The binder covers a mostly helical face of a TerB family tellurite resistance protein from Bacteroidales, where nonpolar side chains lie between charged residues and adjoining loops. The target sequence may represent one domain of the protein.

Target sequence: MDALVKSQFLCLYCMVLADGIIDALEMEKLYKIGTEQYGLTQAEITSAVRDAGTSFIFPESLPDKIRLLMNLAEIALADNDIDPTEKALMRKYIIKMGFLESNADGISDFIFSAVQNHLTLEQVLNSISNN

Starting binder, a 73-residue minibinder: NKLSEEEKERFKEAFERLYELKKKAKSPEDFEELAKEEYERIKENLKKKLGYSDEQADNMISAYLKYLDMKYN

This is the structural model for those sequences.
């Protein structure tokens, strides 16, 4: 499994953990992302975070950053409620991805709104391109 | 298998204590020695309260420590 893929699942798993202890709805979203977007088994998804070499490595391209942020938001919204700790983690990830700190809250609000309105990655990327 | 808010808080506190032991440790081997009791207590509670297997509990603890590292750094 590629190191960047492992890191993305570490990020997603941390979002599940941010609300405290494992939420079944958030775990279902995590597994669905791994199986449908990456073709992974549940065992492969779970093992990615256990691997001692797994570290936080963030995508470099804007489309890949947005995809990860939307997946993070989908997990956080699994029960239609965003815990303050999940919001704080999202903000931290945005900054770690290299976005300006002054833009972090705006980017977070934009991504959460896009996921709440069921926009696809393509729709979101088109929106950014066209203003 | 839902935890009460009180149970969630006790788990969070236990993980925070485990993380503090990790910060104090001089090596992975030192951490293993220092943290043995707290680690096994957390692991048994995950198995008992959430039905985790040994592997699932080990994976959860590993991931939570990485989450705390991200949270605080």
């Amino acid at each position: 499994m590629d190191a960047l893929v492992k890191s993305q699942f570490l990020c997603l798993y941390c979002m599940v953990l941010a609300d405290g202890i494992i939420d079944a709805l958030e775990m279902e979203k995590l597994y669905k992302i791994g199986t449908e977007q990456y073709g992974l088994t549940q065992a492969e998804i779970t093992s990615a975070v256990r691997d001692a070499g797994t570290s936080f490595i963030f995508p470099e391209s804007l489309p890949d950053k947005i995809r990860l942020l939307m997946n993070l938001a989908e997990i956080a919204l699994a029960d239609n409620d965003i815990d303050p700790t999940e919001k704080a983690l999202m903000r931290k990830y945005i900054i770690k991805m290299g976005f300006l700190e002054s833009n972090a809250d705006g980017i977070s609000d934009f991504i959460f709104s896009a996921v709440q309105n069921h926009l696809t990655l393509e729709q979101v990327l088109n929106s950014i391109s066209n203003n | 298998n839902k935890l009460s808010e009180e149970e969630k808080e006790r788990f969070k506190e236990a993980f925070e204590r485990l993380y503090e032991l990790k910060k104090k440790a001089k090596s992975p081997e030192d951490f293993e020695e220092l943290a043995k009791e707290e680690y096994e207590r957390i692991k048994e509670n995950l198995k008992k309260k959430l039905g985790y297997s040994d592997e699932q509990a080990d994976n959860m603890i590993s991931a939570y420590l990485k989450y705390l590292d991200m949270k605080y750094n």

All structures and binding outcomes here are computed, and none has been tested by experiment. At the start, the binder's third helix runs across target L10, Y13, C14 and L17, with target T46, V49 and R50 near its beginning and target F56, K92, Y93 and K96 near its end. The binder's N-terminal region and the loop preceding that helix meet the target loop at G20, I21 and I22. Every swap is made in the binder and compared with the parent sequence, meaning the best design up to that point.

Trial 1 makes the swap S62A, which leaves predicted binding essentially unchanged. Serine and alanine both only graze target V49 and R50 from the third helix, so the hydroxyl appears to contribute little. The parent sequence is retained.

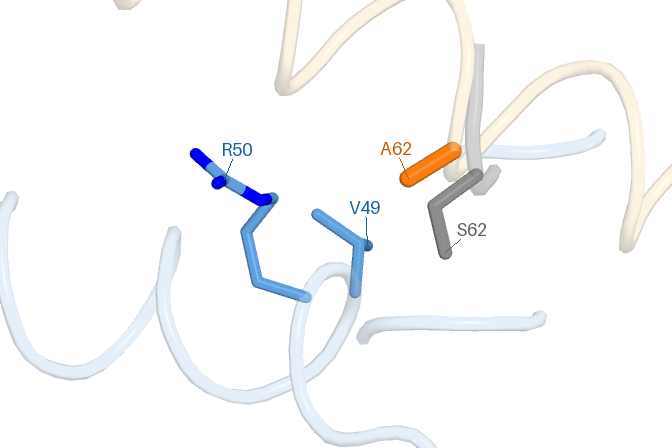
S62A beside target V49 and R50, with the old side chain in gray, the new one in orange and target residues in blue. In every panel, a dashed line is a polar contact in that particular model; a bond that most other predictions lack is treated as absent in the text.

Trial 2 combines L3F, F11A and E55K, and the variant underperforms in silico. Binder F3 meets target I21 as leucine did, but A11 in the first helix gives up most of the phenylalanine's contact with that residue. Binder K55 also brings a positive charge close to target R50. Lost packing and repulsion are both plausible costs, and none of the swaps is kept.

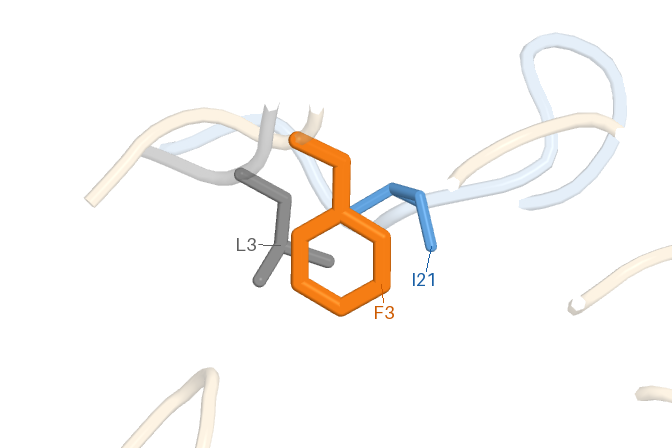
L3F beside target I21.

In trial 3, N59T is predicted to improve binding. The asparagine, early in the third helix, lies against target T46 and R50 and hydrogen-bonds to the arginine. Threonine gives up that bond but extends the packing to target Y13 and V49, while binder E55 settles against target T46. Its methyl group probably suits this partly nonpolar patch. N59T enters the parent sequence.

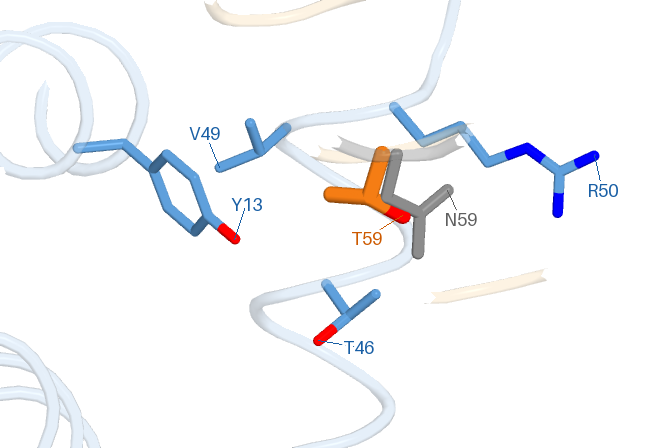
N59T among target Y13, T46, V49 and R50.

Trial 4 introduces L50Y and is level with the parent sequence by the score. In place of the leucine's faint contact with target I21, this second-helix tyrosine rests on target I22 and hydrogen-bonds to its backbone. Binder E55 gains a salt bridge with target R50, while binder M60 trades target I21 for Y13. The added contacts bring no net predicted benefit, and the swap is dropped.

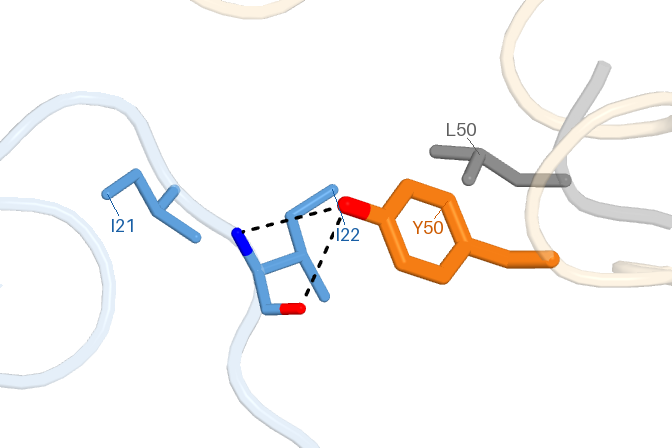
L50Y beside target I21 and I22.

With M70A, trial 5 is predicted to bind far worse. The methionine, near the end of the third helix, sits among target F56, K92, Y93 and K96, and its backbone hydrogen-bonds to target K92. The alanine variant has no reliably modelled placement, so its contacts cannot be described. A methyl group is presumably too short to fill this site between aromatic rings and lysine chains. Binder M70 stays.

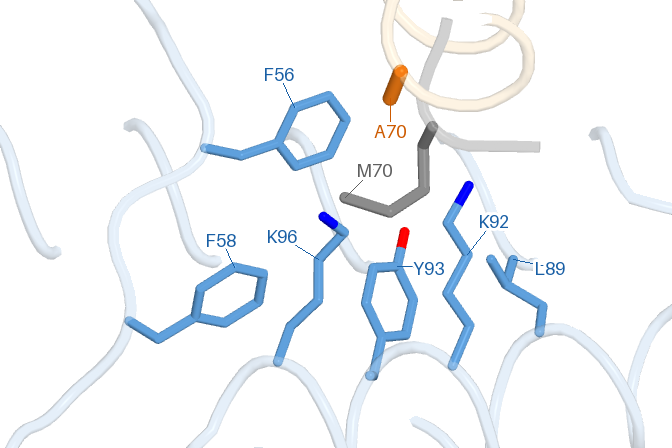
M70A with target F56, K92, Y93 and K96.

Trial 6 tests Y64K, which is inferior by the score. Both side chains reach target L17 from the third helix, and the lysine adds a hydrogen bond to its backbone, but binder M60 loses contact with target I21. A broad ring may cover this nonpolar surface better than a flexible, charged chain. The tyrosine is retained.

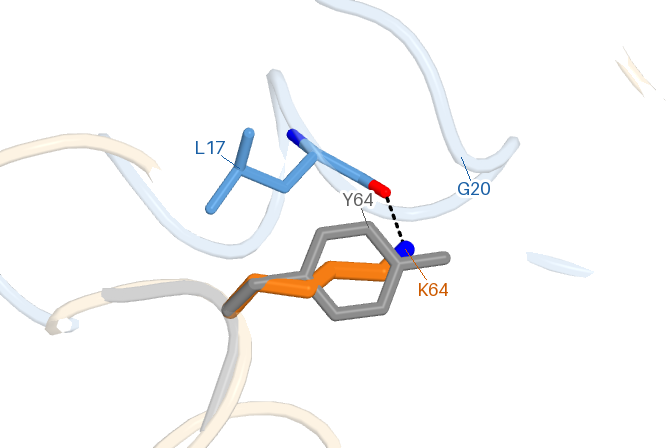
Y64K beside target L17 and G20.

Trial 7 brings together T59I, A63V and Y67S, and the combination is predicted to impair binding. Binder V63 reaches target L10, L17 and V49 as well as Y13. However, binder I59 keeps only target R50, and binder S67 keeps only target C14, abandoning the tyrosine's contacts with target L17, A18 and L89. Binder F11 and M60 also come away from target I21. Removing the ring and crowding the helix could each contribute, and all three swaps are discarded.

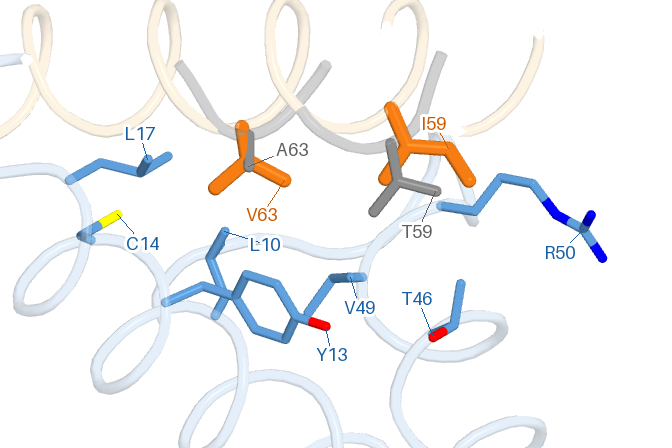
A63V and T59I among target L10, Y13, L17, T46, V49 and R50.

The swaps in trial 8 are E55D and K66E, which together perform about as well as the parent sequence in silico. Binder D55 moves from target T46 to a salt bridge with target R50. Farther along the third helix, binder E66 loses the lysine's hydrogen bonds to the backbone of target D51 and T54, but keeps target L10 and adds F56. Gains and losses may cancel, and neither swap is adopted.

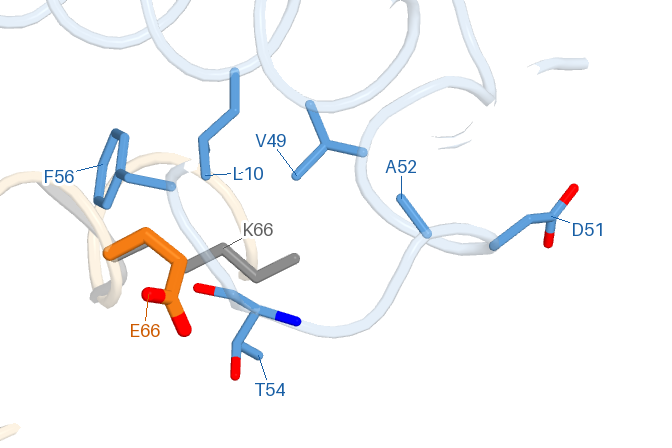
K66E with target L10, D51, T54 and F56.

For trial 9, M70W is predicted to bind worse. Tryptophan touches the same target residues as methionine and also reaches target F58, although the backbone hydrogen bond to target K92 disappears. The rigid ring may fit less comfortably than a flexible chain, despite its wider reach. The parent sequence stands.

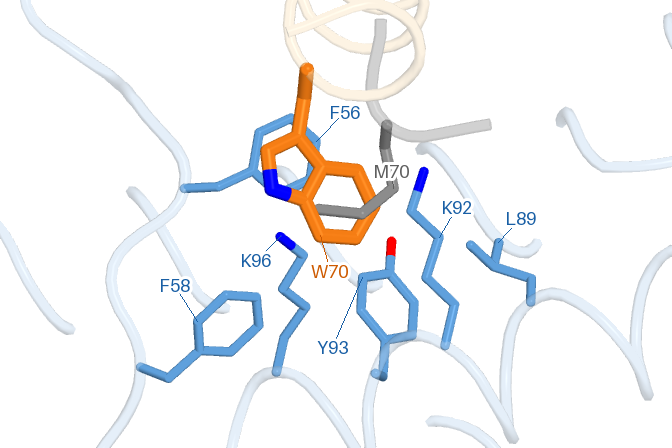
M70W among target F56, F58, K92, Y93 and K96.

Trial 10 pairs Y52F with S62A and is superior by the score. In the loop before the third helix, phenylalanine settles onto target I22, which the tyrosine only brushes. Binder A62 makes no lasting target contact, and binder K66 gains packing against target F56. The neutral result for S62A in trial 1 hints at a role for the closer nonpolar contact at binder position 52, but Y52F is not tested alone here. Both swaps are carried forward.

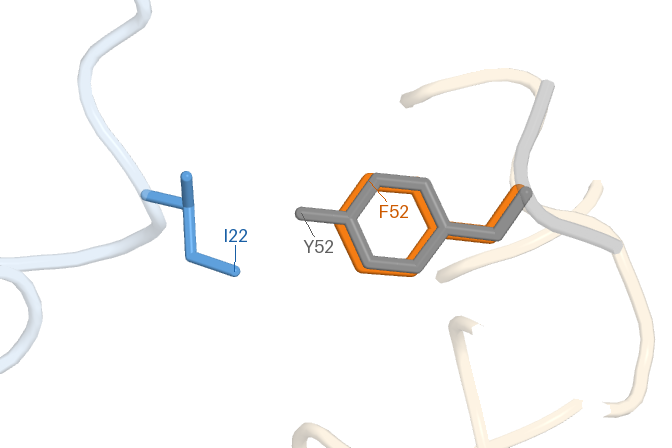
Y52F beside target I22.

In trial 11, L50F, T59R and A63V together underperform in silico. Binder F50 gains packing on target I21 and I22, and binder V63 adds target R50 to its contact with target Y13. Binder R59, however, loses the threonine's hold on target T46 and V49 and only skims the like-charged target R50. The salt bridge from binder D58 to that arginine breaks, as do bonds from binder K66 to the backbone of target V49 and D51. Charge and added bulk are both possible causes, and the set is rejected.

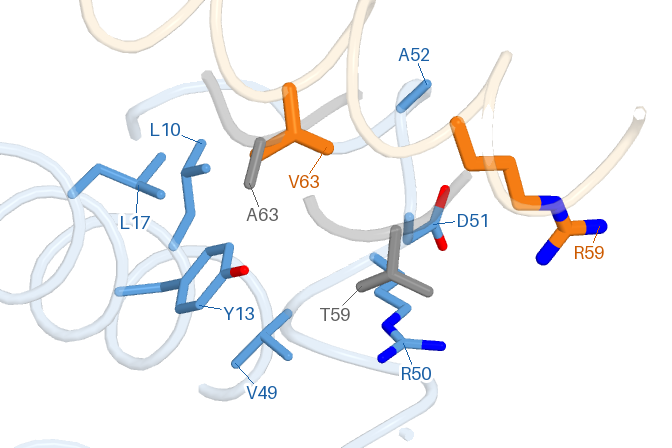
A63V and T59R with target Y13, V49, R50 and D51.

Trial 12 makes K66Q, a swap predicted to impair binding. The lysine lies against target L10 and F56 and hydrogen-bonds to the backbone of target V49, D51 and T54. Glutamine retains only the L10 contact and the T54 bond. It seems to surrender both polar and nonpolar interactions without replacing either, and the lysine remains.

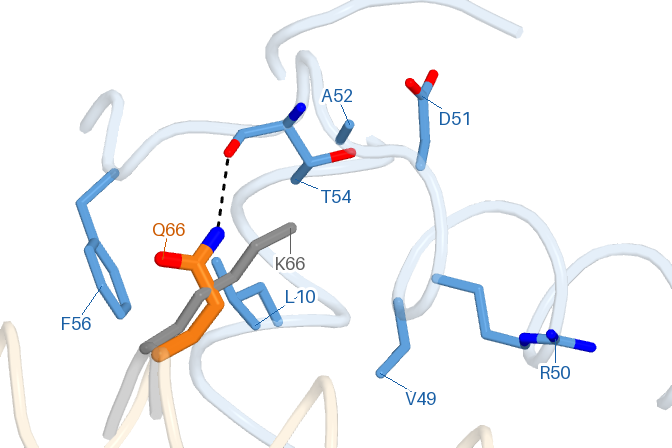
K66Q among target L10, V49, D51, T54 and F56.

A63R, in trial 13, is far inferior by the score. Where alanine simply rests on target Y13, arginine also reaches target L10 and D51 and hydrogen-bonds to the backbone of target A48, V49 and D51. Meanwhile binder D58 loses its salt bridge with target R50, binder T59 leaves target T46, and binder K66 loses its bond to target V49. The long side chain probably disturbs the seating of the helix, and it is not kept.

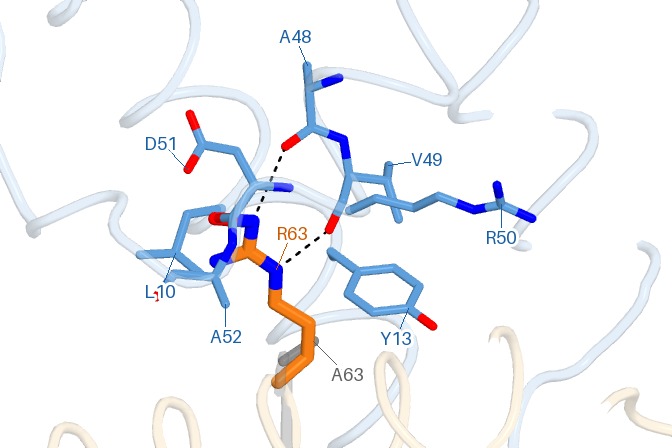
A63R among target L10, Y13, A48, V49 and D51.

Trial 14 tests A63G, which outperforms the parent sequence in silico. Glycine replaces the alanine's packing on target Y13 with only light contact with target Y13, C14, L17 and V49. These contacts do not explain the gain by themselves. Although glycine usually destabilizes a helix, removing the side chain may let this one lie closer to the target, consistent with the poorer results of the valine and arginine variants. A63G is carried forward.

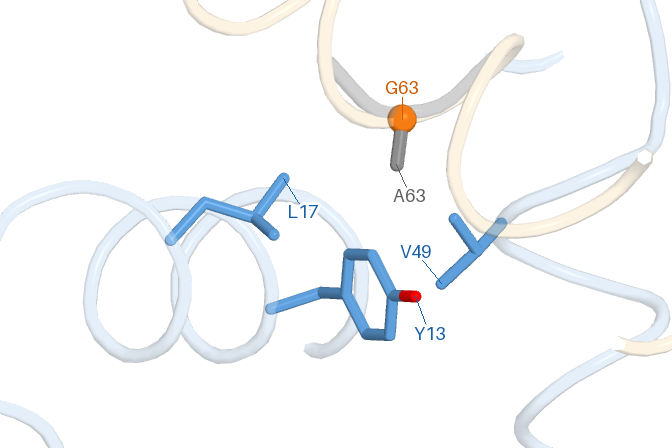
A63G beside target Y13, L17 and V49.

Trial 15 combines D30E, T59E and K66L and is predicted to bind better. Binder position 30, in the second helix, has no sustained target contact before or after. Binder E59 gives up target V49 but reaches target M27 and Y31, hydrogen-bonds to target Y31 and T46, and forms a salt bridge with target R50. Binder L66 exchanges the lysine's hydrogen bonds for packing across target L10, T54 and F56. Binder N1 also engages target I21, D23 and E26, while binder M60 and Y67 lose target I21 and L89, respectively. Charge pairing and nonpolar coverage may both help, but their effects cannot be separated. All three swaps join the parent sequence.

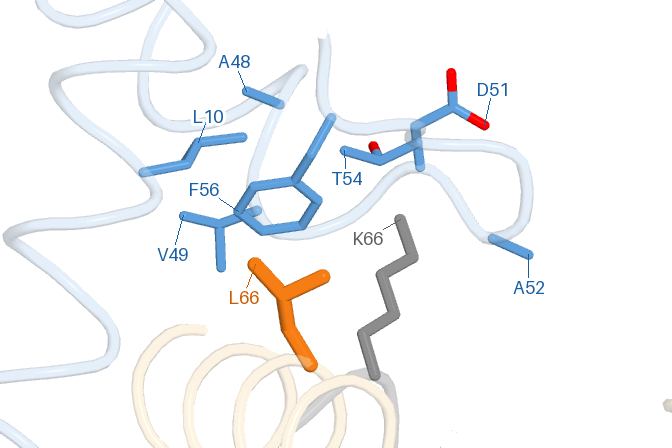
K66L with target L10, T54 and F56.

With K8Y, G51S and Y67H, trial 16 underperforms by a wide margin in silico. Binder Y8 in the first helix adds target I22 to the lysine's contact with target I21, whereas binder S51 loses the loop glycine's slight touch on target A24. Binder H67 keeps target L17 and A18 but loses C14, and the contacts of binder N1 vanish. A smaller, more polar ring at position 67 or an altered loop could be responsible. None of the swaps is retained.

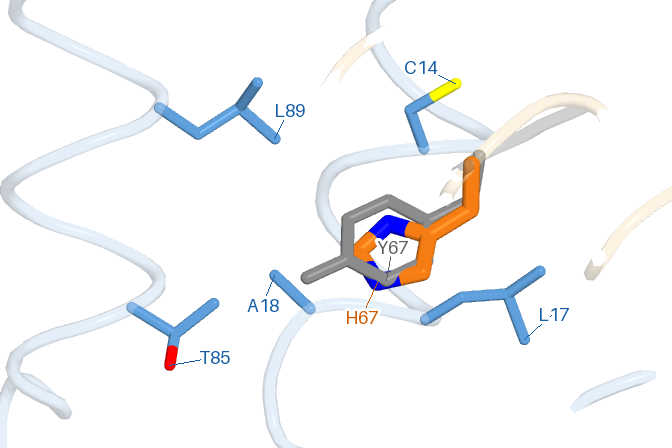
Y67H beside target C14, L17 and A18.

Trial 17 introduces L50E and F52Q, which together are predicted to bind far worse. In the parent sequence, binder L50 rests on target D23 and shares a backbone hydrogen bond with target A24, while binder F52 spans target I22, D23, A24 and M27. Afterwards binder E50 contacts only target I21, binder Q52 merely brushes target I21 and I22, and binder N1 again detaches. Polar replacements probably undo this packing, and a carboxylate may be unwelcome near target D23. Both swaps are discarded.

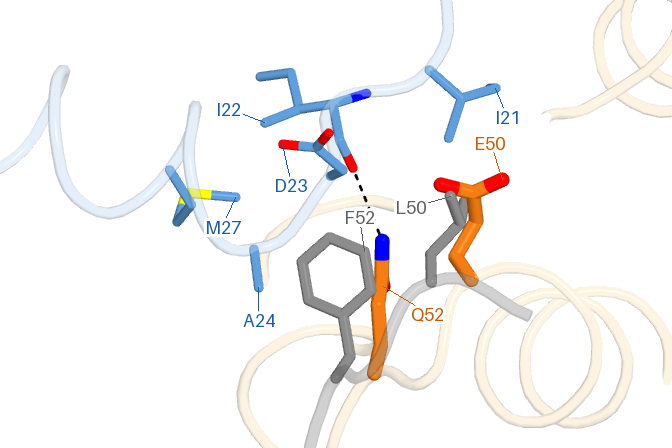
L50E and F52Q with target I21, I22, D23, A24 and M27.

In trial 18, M70E is inferior by the score. Glutamate forms a salt bridge with target K96, and its backbone hydrogen-bonds to target K92, but of the methionine's packing partners only target F56 remains. As the alanine and tryptophan results also suggest, the site seems to favor a well-fitted nonpolar chain, for which charge pairing is no substitute. The methionine is kept.

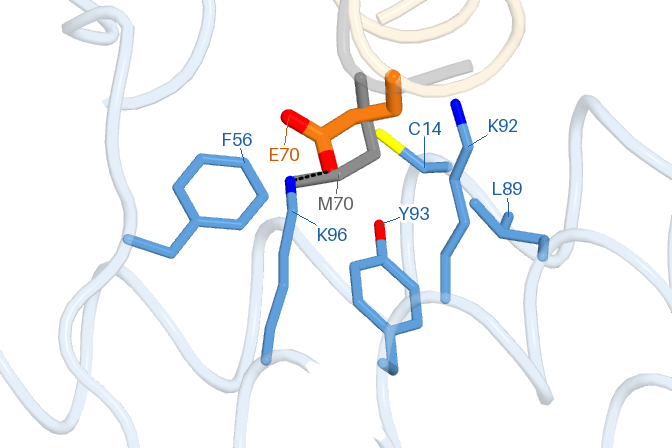
M70E among target F56, K92, Y93 and K96.

Trial 19 makes the reverse swap F52Y, with no appreciable change in predicted binding. Tyrosine preserves the packing on target I22, D23, A24 and M27 and adds hydrogen bonds to the backbone of target I22 and D23. Either ring appears to serve in this background, which cautions against attributing the gain in trial 10 to removal of the hydroxyl alone. The parent sequence is unchanged.

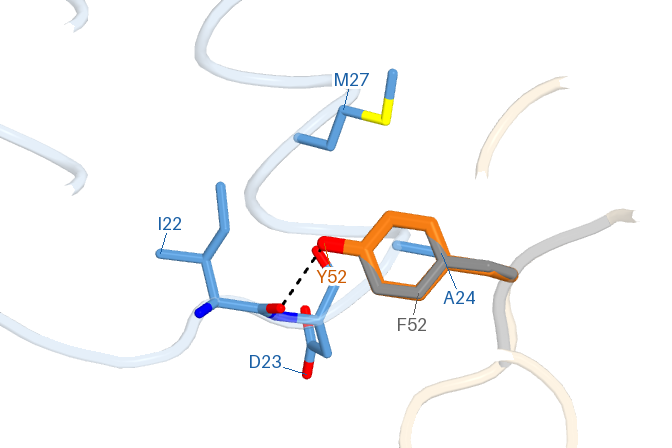
F52Y beside target I22, D23, A24 and M27.

The best design overall comes from trial 15 and differs from the start by D30E, Y52F, N59E, S62A, A63G and K66L. It is predicted to bind far better than the starting binder, and its interface is modelled with confidence.

Final binder: NKLSEEEKERFKEAFERLYELKKKAKSPEEFEELAKEEYERIKENLKKKLGFSDEQADEMIAGYLLYLDMKYN

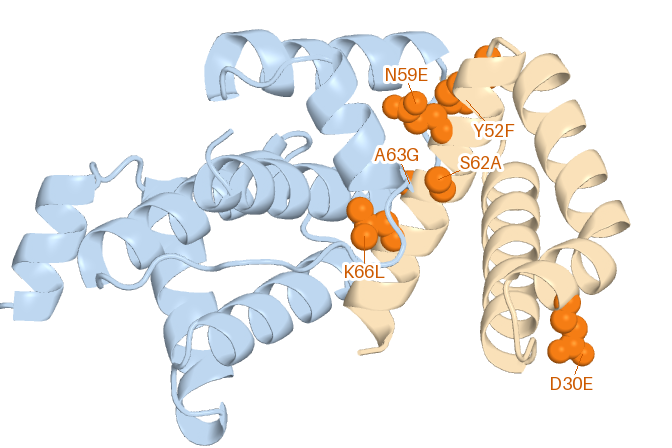
The whole final complex, with the target in pale blue, the binder in pale orange and the side chains that differ from the start as orange spheres.

For this target, the predictions favor a closely seated third helix with nonpolar side chains around a very small residue. Single swaps give the firmest evidence: methionine at binder position 70 among target F56, K92, Y93 and K96, tyrosine at binder position 64 over target L17, and glycine at binder position 63 facing target Y13. Combined swaps lend more tentative support to tyrosine at binder position 67 over target C14, L17 and A18, leucine at binder position 66 against target L10 and F56, and glutamate at binder position 59 between target Y31, T46 and R50. Along the target stretch from I21 to M27, the predictions favor an aromatic ring at binder position 52 and leucine or another large, mostly nonpolar residue at binder position 50, with the binder's N-terminal region covering target I21.

The predictions disfavor bulk at binder position 63 and a tiny, oversized or acidic residue at binder position 70. Less certainly, they argue against added positive charge near target R50 and polar replacements that strip packing from binder positions 50, 52 and 67. Extra hydrogen bonds or salt bridges are not expected to help when they come at the expense of that packing.